# Design review: a minibinder against a Chlamydiota SUI1 domain-containing protein

This site on a SUI1 domain-containing protein from Chlamydiota posed a problem of mixed chemistry. Its helices set acidic side chains beside histidines and nonpolar groups, while its loops offered prolines, serines, lysines and exposed backbone. A binder had to cover the nonpolar surface without leaving buried polar groups unpaired.

Target sequence, possibly one domain of the protein: MPFTIEGQWVPSKPTSSKPSKGVKIRLVKRGKNILTAILNLNMPSNELIHLASHLKKKLGCGGAIKDADIEIQGDNVSKVRKILEEYGIKSS

Starting binder, 67 residues: MSQKELVEKLSKRDFIIWAAKEILKNGGKQDVVHSKYFEAFMAFNKKYKEEYQETRKAVIKAAKELA

The predicted pose of the binder on its target:
């Protein structure tokens, strides 16, 4: 089985999506509920799990992974943006 | 050594080399290493104000040079 330093066949593309595919934080309404969605993270599933767990712990609220995005309960756009920037993830 | 100690005790360069060596130990699987040491990489990015994907690039480059 061939393998490379870059973790074979995991897309190791840099996040060169700065032109139009940067990380976005948006409010989402689901019926009566408001969620903070974190879009375009471009993270493998296992890293998404760790990030979501960290955010829920730091914010003290619920959340889930949906597809390749993270959804945090409530209106937490500002808090999420600050936490992500602390870890080197800029968002718009 | 704990994940916080990795960032506190290693220089920026030595942390990147350490991470590169971990990738080589794990069959070149960068995602495995970033998941296993998630908190260390987060602390590194916070300490050095590094962008998440730029750190990944630096580590892979170092791993290629060591291989």

All structures and outcomes here were computed, and no affinity measurement supported them.

In the starting model, binder helix 3 lay against target H50, L51, H54 and Y87, while helix 4 reached target E47, G88 and the N-terminal segment. Each round was built on and compared with the reference, meaning the best design up to that point.

## The acidic helix face and its edges

Round 1 made the binder swap R56->E, and predicted affinity fell sharply. R56, on helix 4, had formed a salt bridge with target E47, and the variant could not be placed reliably. Turning an attractive charge pair into a repulsive one was the likely cause.

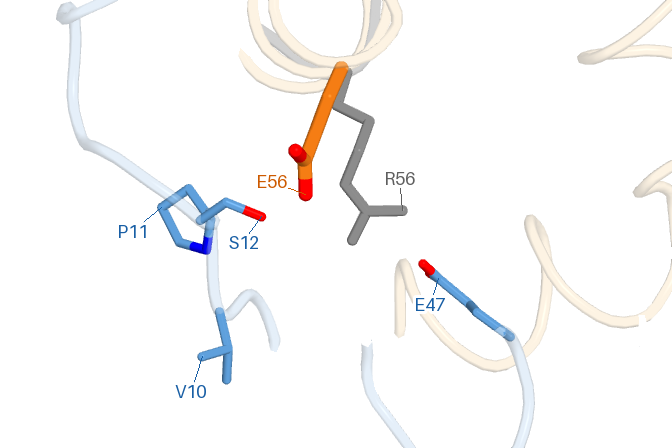
R56->E is shown near target V10, P11, S12 and E47, with the old side chain gray, the new one orange and target residues blue. The close-ups each come from a single predicted structure, whose polar contacts are dashed; some don't hold up in repeat predictions, and the text doesn't count them.

Round 2 combined Q30->H on helix 3 with E51->Y in a binder loop, a pair expected to hurt. The original residues had only grazed target G7 and G88, respectively, yet the variant found no dependable binding position. Such light contacts did not explain the loss, and neither swap could be blamed alone.

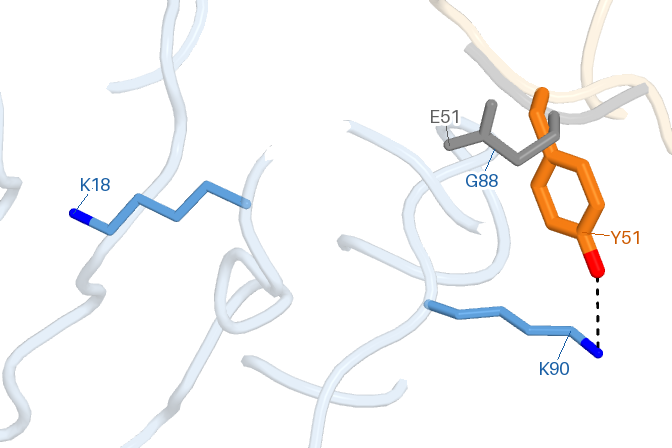
E51->Y is shown beside target K18, G88 and K90.

S35->D, in round 3, was predicted to be tolerated. On helix 3, the serine had rested against target N46 and hydrogen-bonded to H50. Aspartate, also small and polar, kept those interactions and added packing against H50, while binder F38 reached target H54. The additions brought no clear advantage, so serine stayed.

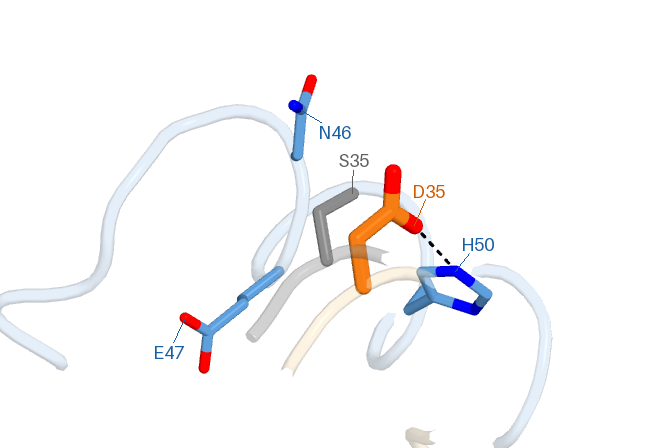
S35->D is shown with target N46, E47 and H50.

In round 4, K64->E and A67->S went in together at the binder's C-terminal end, and the modelled interface improved. K64 had lain against target I5 and E6 and formed a salt bridge with E6. E64 held no lasting contact, nor did either residue at position 67. The binder shifted, perhaps into a better overall fit, but the contacts did not show which swap mattered or why. Both entered the reference.

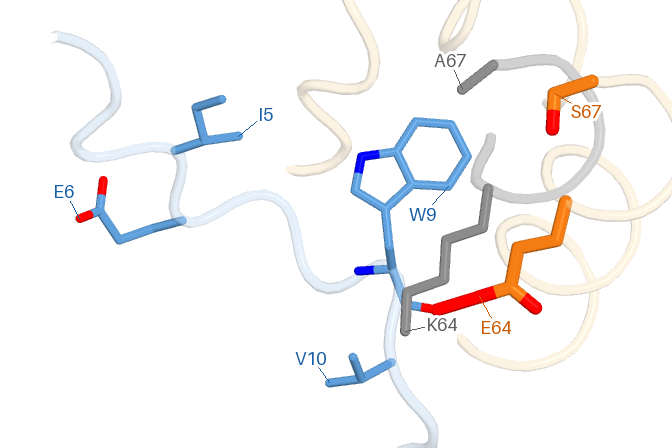
K64->E and A67->S are shown near target I5, E6, W9 and V10.

## Helix 3 and the adjoining turn of helix 4

Round 5 paired M42->N with R56->E and was predicted to be severely damaging. Binder M42 had nestled against target H54 and Y87, and R56 had bridged to E47. No convincing complex remained. Since the charge reversal had already done comparable harm alone, the cost of the shorter, polar asparagine could not be judged.

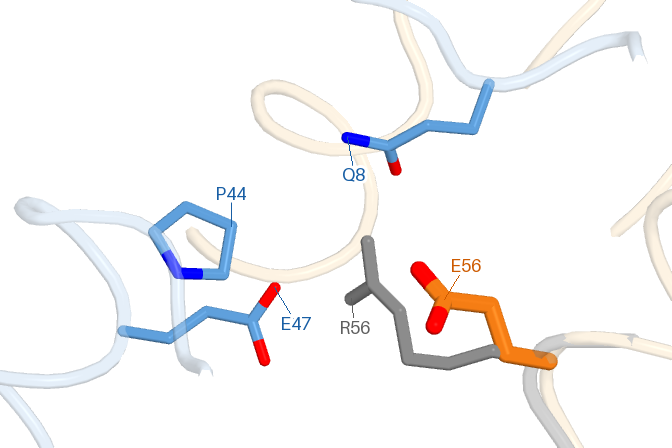
R56->E is shown with target Q8, P44 and E47, with the variant laid onto the earlier design's pose.

With F38->K and M42->F, the round 6 design was expected to be a much weaker binder. F38 had covered target E47, H50 and L51, next to M42 on H54 and Y87, and the variant's placement became uncertain. Lysine may have buried a charge against leucine, or the rigid ring at 42 may have fitted less well than flexible methionine.

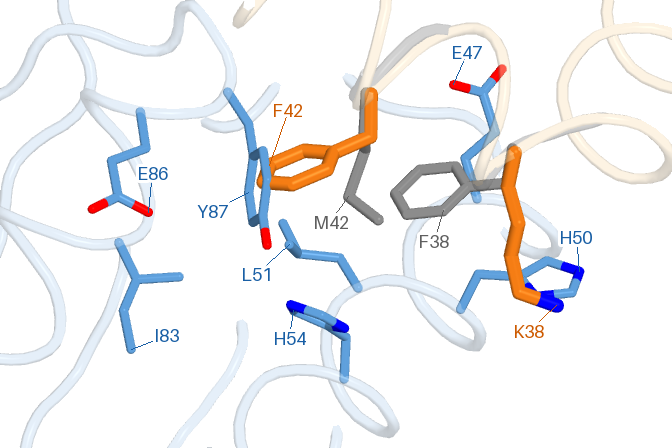
F38->K and M42->F, laid onto the earlier design's pose, are shown among target E47, H50, L51, H54 and Y87.

Predicted affinity fell with Y52->H in round 7. This helix 4 tyrosine had contacted target M43 and I89 and hydrogen-bonded to E47. Histidine preserved the I89 contact and the backbone-to-backbone bond with target G88, but lost M43 and E47. The smaller ring apparently could not span both the nonpolar patch and the carboxylate.

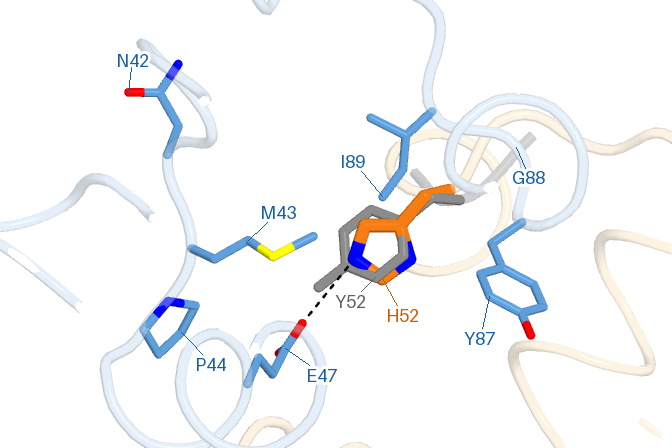
Y52->H is shown among target M43, E47, Y87, G88 and I89.

Round 8 introduced K29->Y and Q53->I, and the modelled interface deteriorated badly. Binder loop residue K29 had no persistent partner, whereas Q53 on helix 4 had hydrogen-bonded to the backbone of target N42. The variant had no well-defined docking position. Isoleucine's side chain could not make that bond, though the new tyrosine may also have contributed.

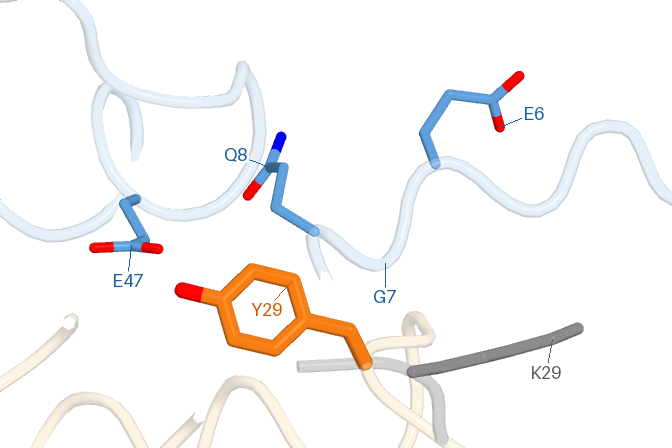
K29->Y is shown near target E6, G7, Q8 and E47, with the variant laid onto the earlier design's pose.

The round 9 swap, K46->N on helix 3, was expected to hurt. Lysine had only brushed target E86, while asparagine packed against it in a shifted complex. Losing a positive charge near that acid may have outweighed the closer contact, although no salt bridge had been seen there.

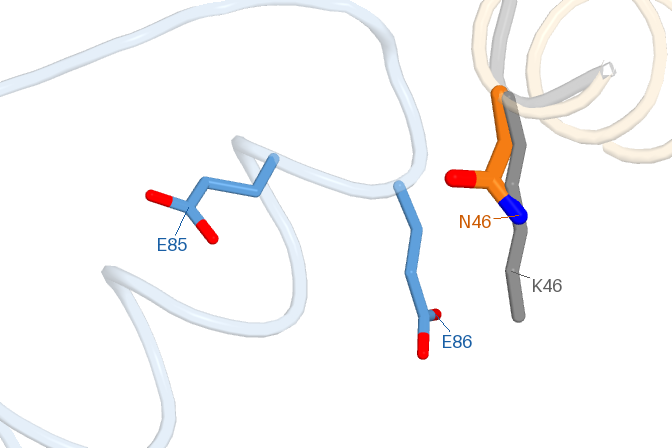
K46->N is shown beside target E85 and E86, with the old binder laid onto the new pose.

N45->V followed in round 10, and predicted affinity dropped steeply. The helix 3 asparagine had hydrogen-bonded to the backbone of target Y87, and with valine the binder could not be positioned with confidence. A branched, nonpolar side chain probably left that backbone group without a partner.

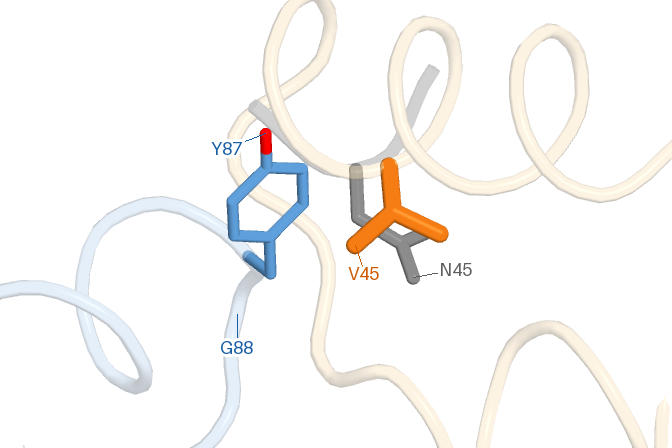
N45->V is shown with target Y87 and G88.

## Helix 4 and the target's N-terminal segment

Round 11 tried E64->F, which left predicted affinity essentially unchanged. Glutamate had made no stable contact, while phenylalanine settled against target P2, F3 and W9. Those neighbours suited an aromatic ring, so the contacts did not explain the lack of benefit. The reference kept E64.

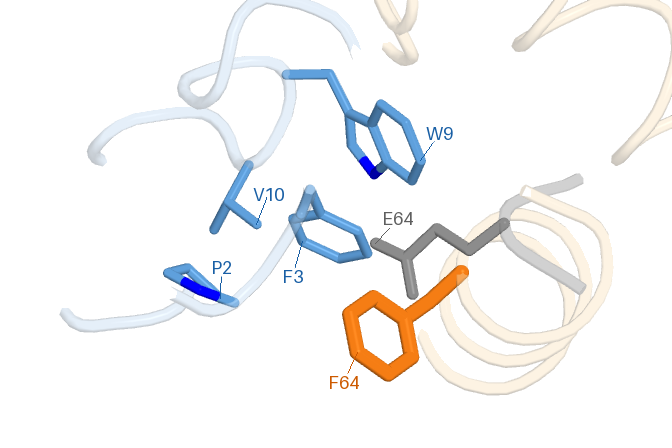
E64->F is shown with target P2, F3, W9 and V10.

Round 12 tried I60->W, which was predicted to be advantageous. In the reference, isoleucine had no regular target partner. Tryptophan lay along target P11, S12, K13 and P14, and binder Y52 gained packing against E47. The broad indole plausibly bridged a gap and offered a flat face to the proline rings. W60 was carried forward.

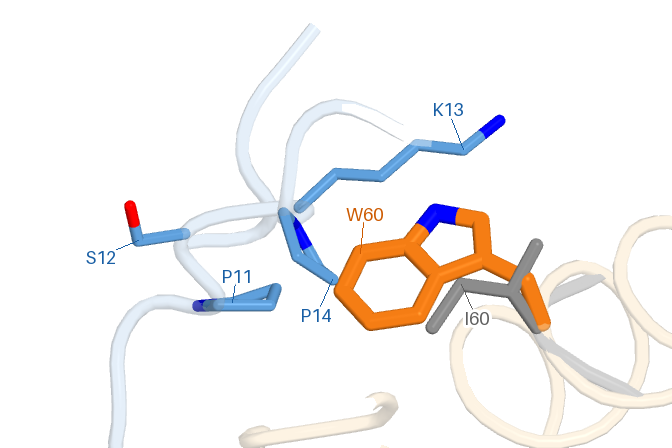
I60->W is shown along target P11, S12, K13 and P14, with the old binder laid onto the new pose.

## Around target N46 and the neighbouring loops

S35->D returned in round 13 and was now predicted to be highly damaging. Serine had made a backbone hydrogen bond with target H50. Aspartate kept it, added another bond to H50 and packed against N46 and H50. These were the same contacts it had made in round 3, so they did not account for the loss. Its earlier tolerance had not transferred to a binder carrying W60, E64 and S67.

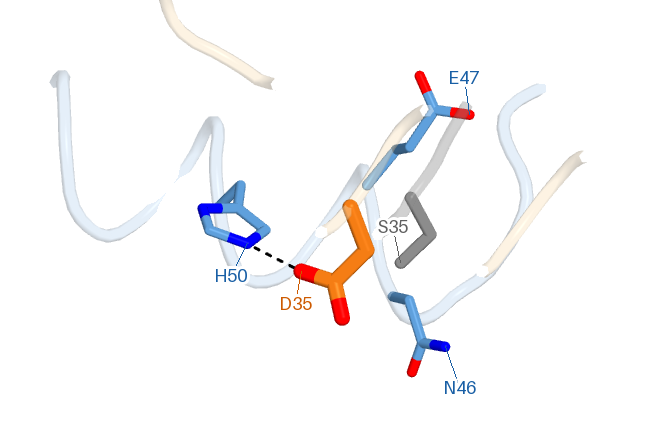
S35->D is shown next to target N46, E47 and H50.

In round 14, D31->Y made the modelled interface deteriorate greatly. This helix 3 aspartate had touched target P44 while sitting near the like charge of E47. Tyrosine removed that charge, yet no credible bound arrangement emerged. The ring may have been too bulky for the position.

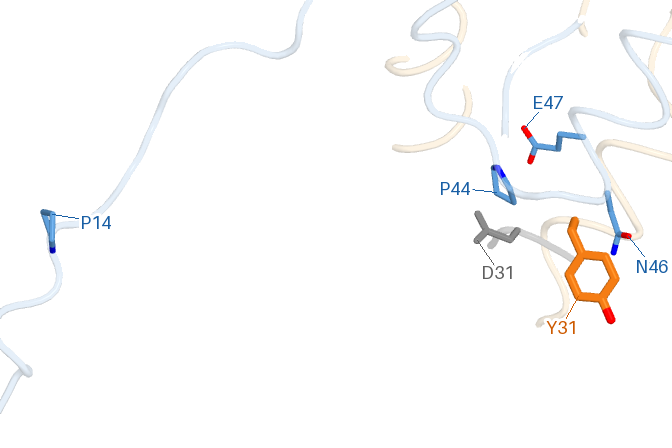
D31->Y is shown among target P14, P44, N46 and E47.

With Q53->Y in round 15, predicted affinity rose. Glutamine by then only skimmed target S16 and N42. Tyrosine fitted against target S17, K18, P19 and V23 and hydrogen-bonded to the backbone of L41, apparently suiting a recess with both nonpolar walls and a polar anchor. Binder D31 also gained a hydrogen bond to N46 and packing against N46 and E47, and its close charge approach to E47 disappeared. Binder Y52 lost its packing against E47. Y53 joined the reference.

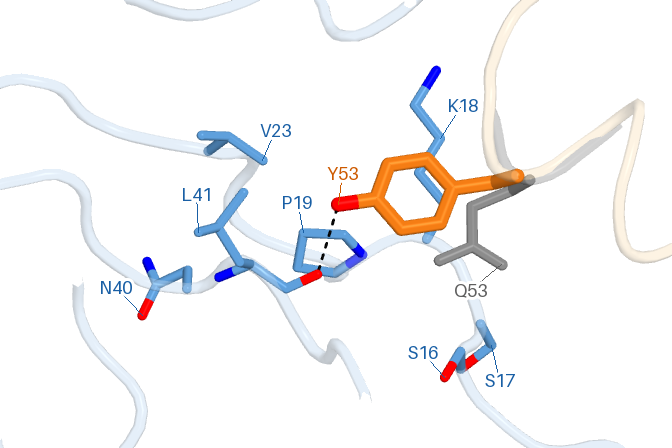
Q53->Y is shown with target S16, S17, K18, P19, V23 and L41.

Round 16 made Y53->L, giving what was expected to be a far weaker binder. Leucine gave up the tyrosine's loop contacts and backbone bond, and scarcely reached target S16. The binder moved, and its D31 exchanged the newly gained contacts for the earlier like-charge approach to E47. Fresh contacts from binder F38 to E47 and K46 to Y87 did not compensate. Hydrophobicity without the ring's reach seemed insufficient.

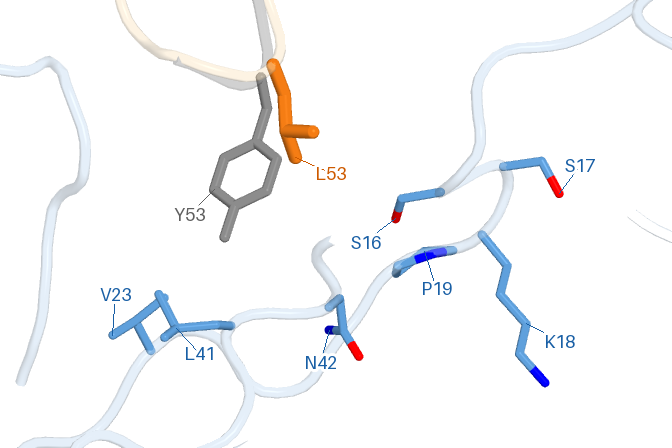
Y53->L is shown near target S16, S17, K18, P19, V23, L41 and N42.

Y53->F, in round 17, was expected to hurt, though less than leucine. Phenylalanine stayed against target S17, K18 and P19 and touched N42, but lost V23 and the bond to L41. Binder D31 reverted as before, and F38 again met target E47. The series suggested that the ring supplied useful packing and that tyrosine's hydroxyl added a further anchor.

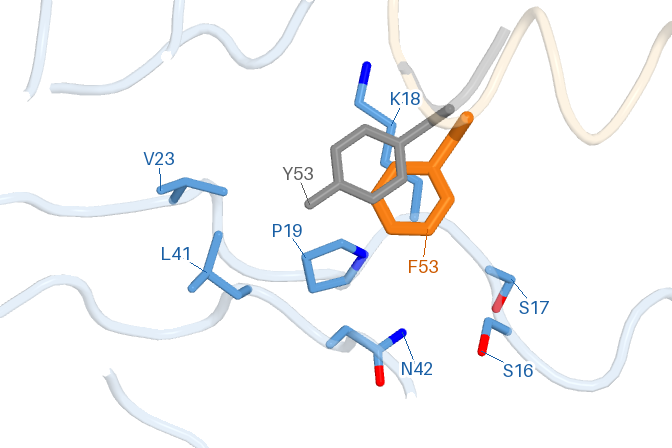
Y53->F is shown with target S17, K18, P19, V23, L41 and N42.

## The interface as a whole

The best design was the round 15 reference, carrying Q53->Y, I60->W, K64->E and A67->S. It was expected to be a much stronger binder than the start, and its interface was modelled with confidence. In that model, binder E51 also formed a salt bridge with target K18, and binder L24, W60 and S67 gathered around target W9.

Final sequence: MSQKELVEKLSKRDFIIWAAKEILKNGGKQDVVHSKYFEAFMAFNKKYKEEYYETRKAVWKAAEELS

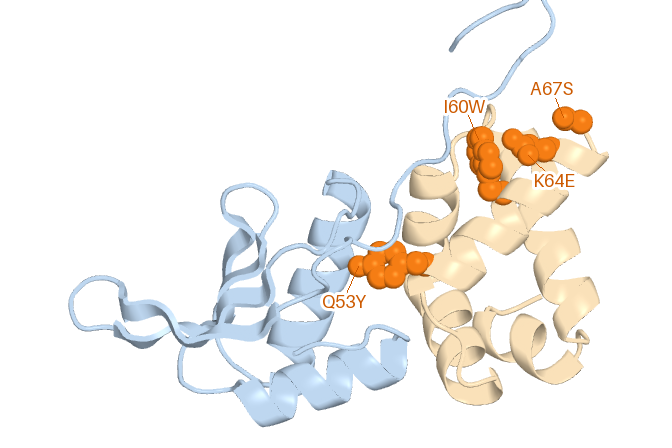
The whole final complex is shown with the target pale blue, the binder pale orange and side chains that differ from the start as orange spheres.

The predictions favored a binder whose helix 4 combined aromatic packing with specific polar partners. That meant arginine at 56 facing target E47, tyrosine at 52 spanning M43 and E47, tyrosine at 53 reaching the L41 backbone, and tryptophan at 60 against P11 and P14. On helix 3, they favored asparagine at 45 for the target Y87 backbone, lysine at 46 near E86, and the small polar residues D31 and S35. Binder F38 and M42 supplied nonpolar packing against the target helices, though neither was swapped alone.

They argued against an acid at binder position 56, tyrosine at 31, valine at 45, smaller replacements for the tyrosines at 52 and 53, and aspartate at 35 in the later background. Extra contacts alone did not ensure a predicted gain, and a swap tolerated in one reference needed checking again in the next.